Biochemist: The target is a RelE/StbE family mRNA interferase toxin from a type II toxin-antitoxin system of the Microgenomates group.

Target sequence: MEIEFGSKFNRKLIKIYRKNRSVGYKIDRKINILTTNPDAGALRLHKLSGEKRGYWSISIESDLRIIFCFTKAGILLTDIGSHDEVY

Starting antibody Fv: VH: QVQLVQSGAEVKKPGESLKISCKGSGYTLDFYSIGWVRQKPGKGLEWVGIIDLDDSTTRYSPSFQGLVTFSADKSSSTAYLQWSSLQASDTAIYYCARLPGAFIPVEEQVWGQGTTVTVSS VL: QSVLTQPPSASGTPGQRVTISCSGGSSNIRSFPINWYQQLPATAPKLLIYNREYRASGVSDRFSGSKSGTSASLAISGLQSVDEADYFCAAYRYAKQALLFGGGTKLTVL

Folding the sequences together gives this model.
């Protein structure tokens, strides 16, 4: 399974990491859980609707989530941020 | 300021064992990994593998699987690269690099000065 | 075996702009972060560019990286004799937890 980093995701990840380096560790753990056990309750994995149809969300911590979509090779991480920033 | 200081140059014979070190200062082991990179004389950089300093998880490049062992000592902030039986083809400079423990694509990298390993008959 | 292909050498005269390419050949690298490193003789590699386009702290703005694509490039503007070095690209393979280096480009300043 490939894990692709979208340009918006990367730009926002860098800013988030600069403010709180431990967040990278949490992101890594959640991505690993997503690839091995997507039904894990801690992910709060759910499909998005409306303008975000075709995308999915997982929770990293309170008020921090990743938006992604599935690809033939795996997943593409498209956005990261608070509820207001990504929805 | 964060520094990685690697152990001194080594001259060995084929079949001998070796353990080289990469000692960090100015940081905790939490949230970091140590990557190892080989450079043979006159050649490019080769990824050897990585050890996560938080949980000691290791990933070896396929070319090095079974040929080297990584370890770390949290109390001394030191990572190790070890061979059980050196070969002449192991002659190279070995660098360590501190990377983000999550291995995320950000700026944070610190490189050691390298350890020269010479293996000859 | 390298996933990334670089020209083995490049050259320029002081003041010129030089571009060093990094391509995946048959491998699609569009989705991978790319780092660029400078290696001066007998020294450790120094991170110049991370994640394709971002300059590392303390790196001159004469160095720049391409933002995206099926290949990556490092550009050096206002070439200086001190830029004479080896330059490596590296693909950041998150799933493998590996940095996969290109073969390197020896830059000569004429």
């Amino acid at each position: 399974m490939e894990i692709e980093f979208g340009s918006k995701f990367n730009r926002k990840l860098i800013k988030i990491y600069r403010k709180n380096r431990s967040v990278g560790y949490k992101i890594d753990r959640k991505i690993n859980i997503l690839t091995t056990n997507p039904d894990a309750g801690a992910l709060r994995l759910h499909k998005l609707s409306g303008e975000k149809r075709g995308y999915w969300s997982i929770s990293i911590e309170s008020d921090l989530r990743i938006i992604f979509c599935f690809t033939k090779a795996g997943i593409l991480l498209t956005d990261i941020g608070s509820h207001d920033e990504v929805y | 300021q964060v520094q990685l200081v690697q152990s001194g140059a080594e001259v060995k014979k084929p079949g001998e064992s070796l353990k080289i070190s990469c000692k960090g200062s100015g940081y905790t082991l939490d949230f970091y990994s140590i990557g190892w990179v080989r450079q043979k004389p006159g050649k490019g950089l080769e990824w050897v593998g990585i050890i996560d300093l938080d949980d000691s998880t290791t990933r070896y490049s396929p070319s090095f699987q079974g040929l080297v062992t990584f370890s770390a000592d949290k109390s001394s902030s030191t990572a190790y690269l070890q061979w059980s039986s050196l070969q002449a083809s192991d002659t190279a400079i070995y660098y360590c690099a501190r990377l983000p423990g999550a291995f995320i694509p950000v700026e944070e990298q610190v490189w050691g000065q390298g350890t020269t390993v010479t293996v000859s008959s | 075996q390298s996933v990334l292909t670089q020209p083995p050498s490049a050259s320029g005269t002081p003041g010129q702009r030089v571009t060093i390419s990094c391509s995946g050949g048959s491998s699609n690298i569009r989705s991978f972060p790319i780092n660029w490193y400078q290696q001066l003789p007998a020294t450790a590699p120094k991170l110049l560019i991370y994640n394709r386009e971002y300059r590392a702290s303390g790196v001159s703005d004469r160095f720049s990286g391409s933002k995206s694509g099926t290949s990556a490039s490092l550009a050096i503007s206002g070439l200086q004799s001190v830029d004479e070095a080896d330059y490596f690209c590296a693909a950041y393979r998150y799933a493998k937890q590996a940095l996969l280096f290109g073969g390197g480009t020896k830059l000569t300043v004429l």

Structural biologist: All structures and outcomes here are computed, not measured, with each change judged by a computational prediction of the interface.

Biochemist: Numbering the heavy (HC) and light (LC) chains sequentially, what do LC F32->K and LC Y54->L do?

Structural biologist: The calculation disfavors them. LC F32 grazes target E2, and LC Y54 rests against target I14. The variant cannot be placed confidently, so neither change can be singled out.

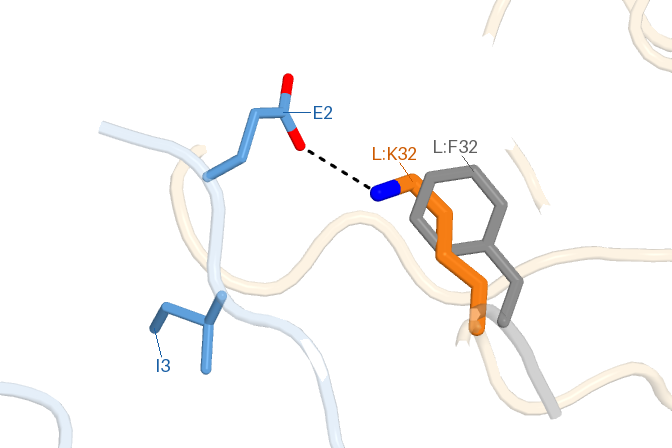
LC F32->K near target E2 and I3, with the old side chain gray, the new orange and target residues blue. These views use one predicted model apiece and draw its polar contacts as dashes; some don't hold up in repeat predictions, and the text doesn't count them.

Biochemist: And HC D54->R, in CDR-H2?

Structural biologist: It is superior by the score and becomes the incumbent. Aspartate hydrogen-bonds to target Y25; arginine gives up that bond but still packs on the ring. Its longer side chain may suit an aromatic neighbor, though the contacts don't explain the gain.

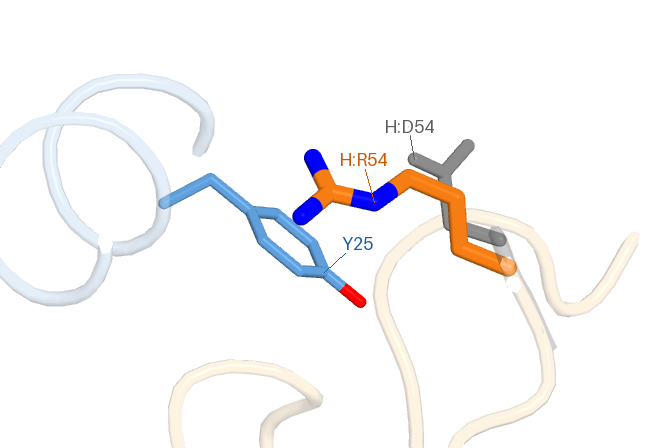
HC D54->R beside target Y25.

Biochemist: What about HC R54->W, LC F32->Y and LC P33->F?

Structural biologist: That variant is far less likely to bind, by the model. The original residues lie against target Y25, E2 and F5, respectively. Bulkier replacements may crowd the interface, but there is no reliable pose to check.

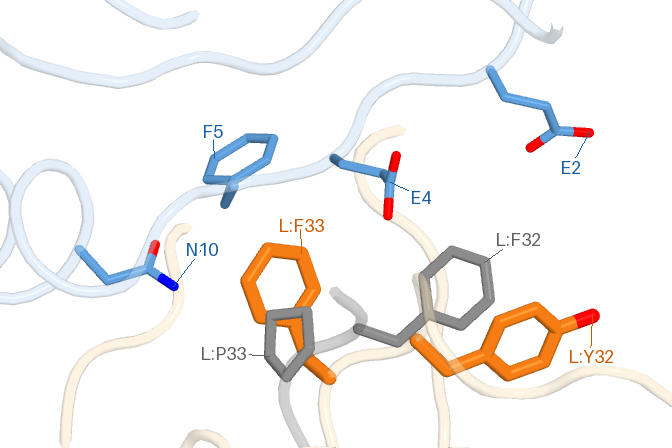
LC P33->F and F32->Y near target E2, E4, F5 and N10.

Biochemist: How does HC L99->D fare, in CDR-H3?

Structural biologist: It is strongly disfavored by the calculation. Leucine has no steady contact, whereas aspartate hydrogen-bonds to target Y25. However, although HC F103 reaches target F5, packing is lost from HC P105 on F5, HC E108 on Y17 and LC Y50 on I14. The new bond apparently cannot compensate.

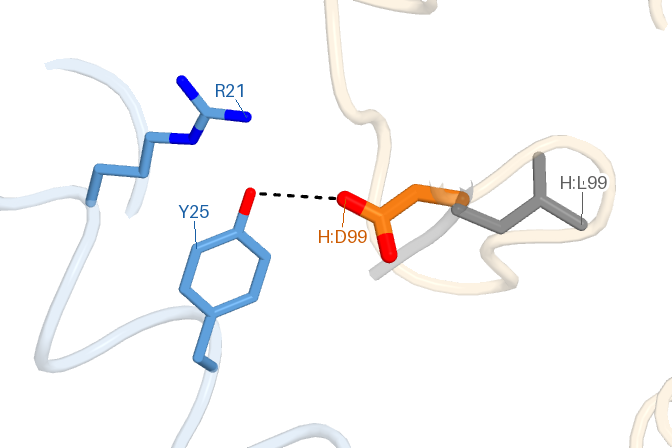
HC L99->D near target R21 and Y25, with the old binder overlaid on the new pose.

Biochemist: Suppose HC L99->D comes with HC P105->V and HC E107->D?

Structural biologist: The calculation favors this trio, our new incumbent. HC V105 packs on the target's helical L13 and Y17, where proline met F5 and L13. HC D107 gains packing on target Y17 and a salt bridge to R21, while HC D99 only brushes Y17. The effect of that aspartate seems to depend on the surrounding loop.

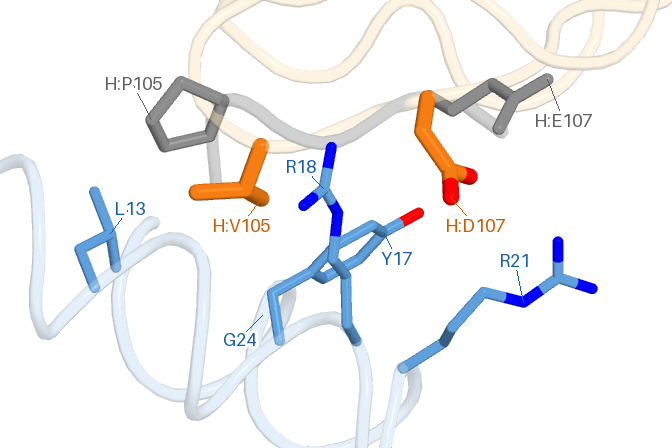
HC P105->V and E107->D near target L13, Y17, R18, R21 and G24, with the old binder overlaid on the new pose.

Biochemist: What happens with LC N28->K, in CDR-L1?

Structural biologist: It is inferior by the score. Neither residue steadily touches the target. HC contacts are gained, but LC R52 loses its hydrogen bond to the backbone of target F5, so the cost may be indirect.

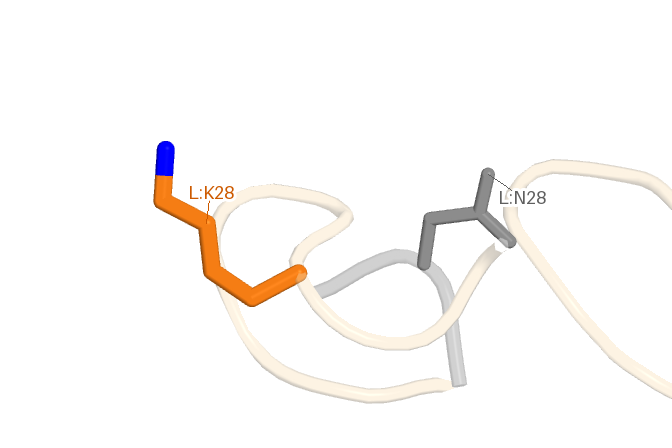
LC N28->K, with no target residue close enough to draw.

Biochemist: And HC T57->Y with HC E108->D?

Structural biologist: By the model this pair is more likely to bind, and it becomes the incumbent. Threonine scarcely reaches target R29, while tyrosine packs against it, as a broad ring can against arginine. The shorter HC D108 keeps the salt bridge to target R21, though HC D107 loses its own. Either change could account for the gain.

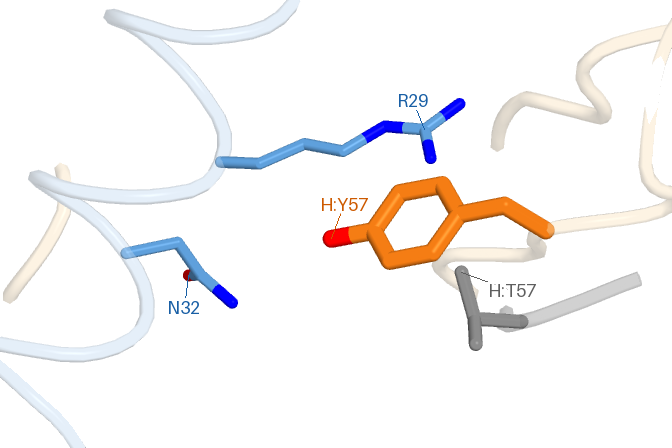
HC T57->Y near target R29 and N32.

Biochemist: What of HC Y57->T, HC R98->E and LC Y54->Q?

Structural biologist: They are far inferior by the score, and no dependable pose emerges. HC R98 sits near the like-charged target R21, so glutamate looks sensible. But the variant also removes the rings on target R29 and I14, which may outweigh any benefit.

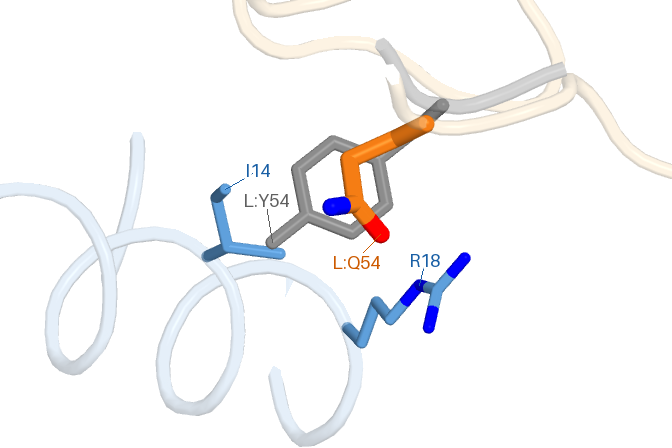
LC Y54->Q near target I14 and R18.

Biochemist: How about LC R52->N and LC A95->S?

Structural biologist: The score is about level, so the incumbent stays. LC position 52 has no steady contact either way. Serine keeps alanine's packing on target E2 and adds a hydrogen bond, perhaps offset by lost packing on target R21 and T35.

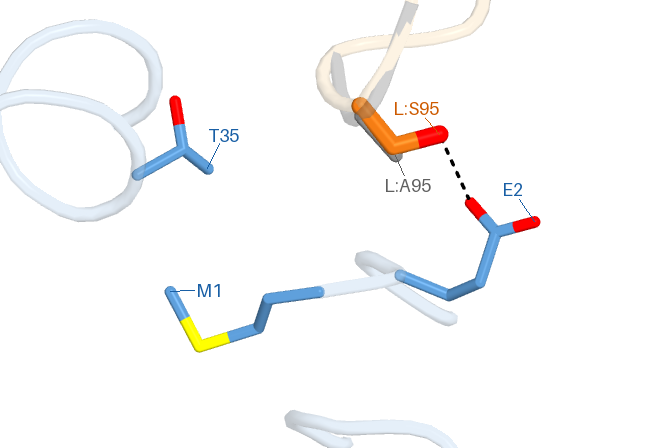
LC A95->S near target M1, E2 and T35.

Biochemist: And HC Y32->V, LC Y54->I and LC R93->Y?

Structural biologist: The calculation heavily disfavors them. The two original tyrosines pack on target Y25 and I14, which their branched replacements hardly reach. LC Y93 loses arginine's salt bridge to target E2. Reach and charge may both matter.

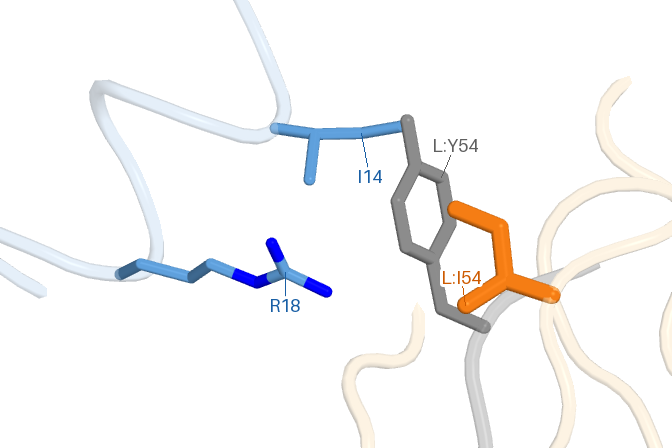
LC Y54->I near target I14 and R18.

Biochemist: What comes of HC Y57->S, LC R93->D and LC Y94->S?

Structural biologist: Binding is much less likely, by the model. All three positions lose steady contact, and the pose shifts. LC Y94 in CDR-L3 is plausibly the largest loss: it packs on target I3, F5, I31, N32 and T35 and hydrogen-bonds to D28, a span serine cannot cover.

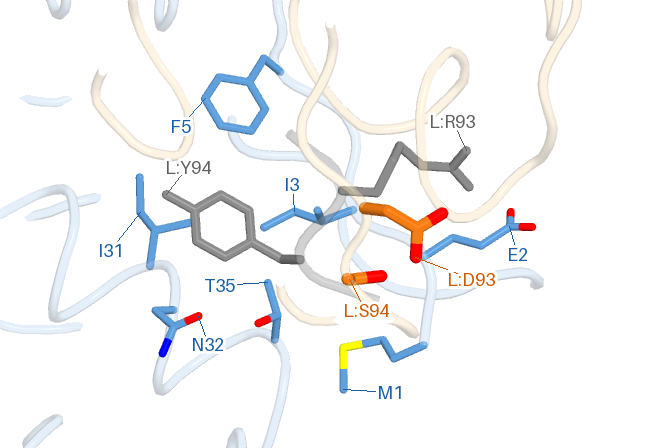
LC Y94->S and R93->D near target M1, E2, I3, F5, I31, N32 and T35.

Biochemist: And LC Y50->Q, in the framework?

Structural biologist: It is disfavored by the calculation. Tyrosine lightly touches target I14 and R18; glutamine grazes only R18. LC S31 also loses its hydrogen bond to target E4, suggesting the ring helps position the LC.

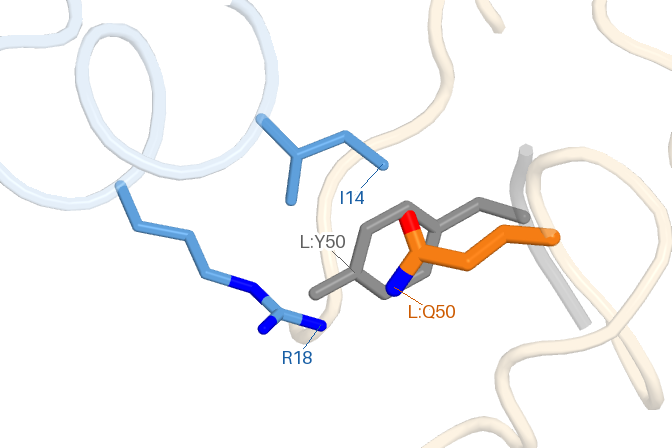
LC Y50->Q near target I14 and R18.

Biochemist: What about LC N28->K with LC Y92->F?

Structural biologist: The pair is inferior by the score. Lysine just reaches target E4, while phenylalanine loses tyrosine's faint contact with N32. Packing on target F5 and T35 also thins. Since the lysine was disfavored alone, the missing hydroxyl need not be responsible.

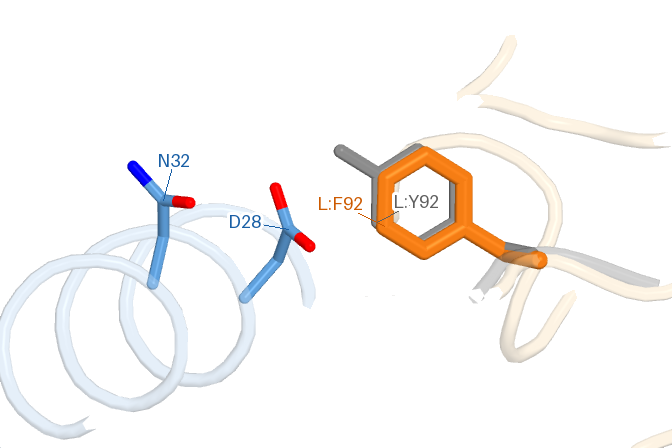
LC Y92->F near target D28 and N32.

Biochemist: How do HC S33->R and HC D55->T compare?

Structural biologist: Binding is about as likely as before, by the model, and the incumbent stands. Serine grazes target Y25; arginine packs on it, makes a backbone hydrogen bond with it and pairs with target D28. But HC positions 55 and 52 both lose salt bridges to target R29, so the effects may cancel.

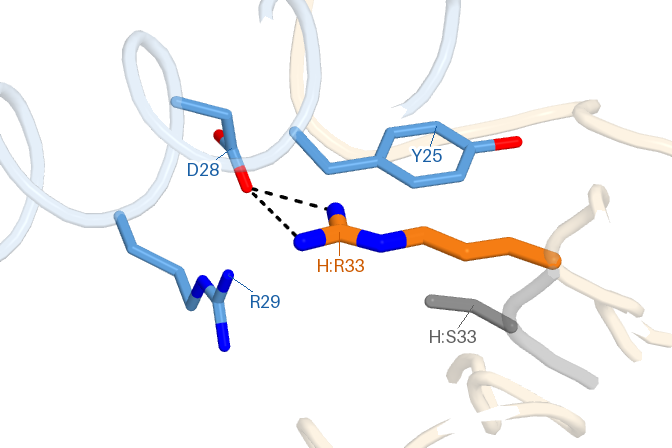
HC S33->R near target Y25, D28 and R29.

Biochemist: And HC Y57->K, LC Y50->V and LC R93->Q?

Structural biologist: The calculation disfavors them by a wide margin. Their contacts with target R29, I14, R18 and E2 disappear, despite a new salt bridge from HC D107 to R18. Lysine may be repelled by R29, and glutamine lacks the charge to pair with E2.

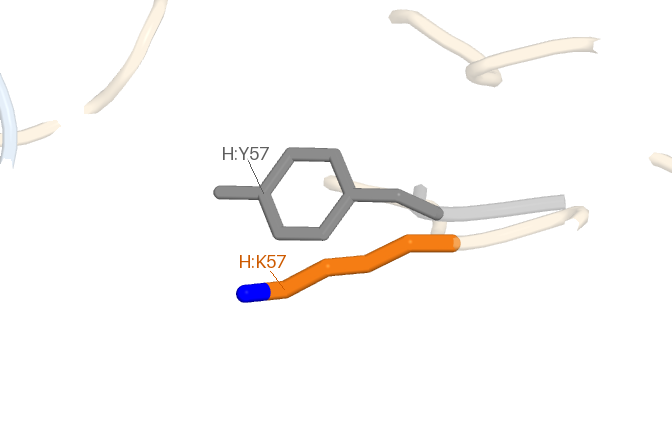
HC Y57->K, with the old binder overlaid on the new pose and no target residue close enough to draw.

Biochemist: Which design is best overall?

Structural biologist: The incumbent, carrying HC D54->R, T57->Y, L99->D, P105->V, E107->D and E108->D with the LC unchanged. It is far superior to the start by the score, with a confidently predicted interface.

Its sequence: VH: QVQLVQSGAEVKKPGESLKISCKGSGYTLDFYSIGWVRQKPGKGLEWVGIIDLRDSYTRYSPSFQGLVTFSADKSSSTAYLQWSSLQASDTAIYYCARDPGAFIVVDDQVWGQGTTVTVSS VL: QSVLTQPPSASGTPGQRVTISCSGGSSNIRSFPINWYQQLPATAPKLLIYNREYRASGVSDRFSGSKSGTSASLAISGLQSVDEADYFCAAYRYAKQALLFGGGTKLTVL

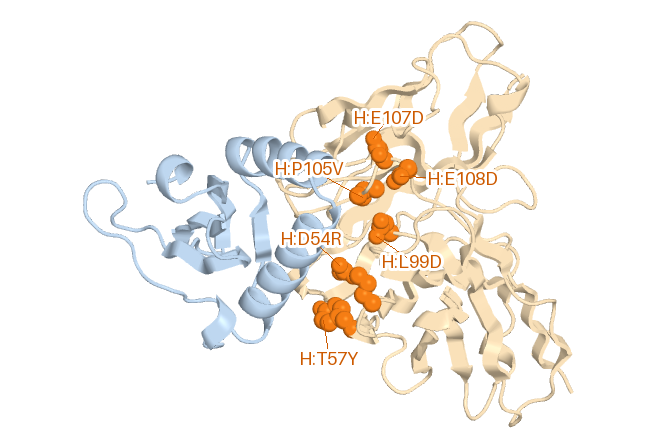
The final complex, target pale blue and binder pale orange, with changed side chains as orange spheres.

Biochemist: What does this target want from a binder?

Structural biologist: The predictions favor hydrophobic packing surrounded by complementary charges. HC F103 and I104 cover target F5, L13, Y17 and I27, LC Y94 spans the strand and a helix, and tyrosines at HC 32 and LC 54 meet target Y25 and I14.

Target R21 takes acids at HC 99 and 108. Target R29 takes acids at HC 52 and 55, plus a ring at HC 57. Arginines at HC 59 and LC 93 pair with target D28 and E2, and LC S31 hydrogen-bonds to the strand. Arginine is favored over aspartate at HC 54.

The predictions argue against LC K28, LC Q50, and HC D99 without its accompanying loop changes. They also caution against shrinking the contacting tyrosines, replacing LC R93 or enlarging LC 32 and 33, though those changes appear only in combinations. An added hydrogen bond or salt bridge is no guarantee of gain when other contacts give way.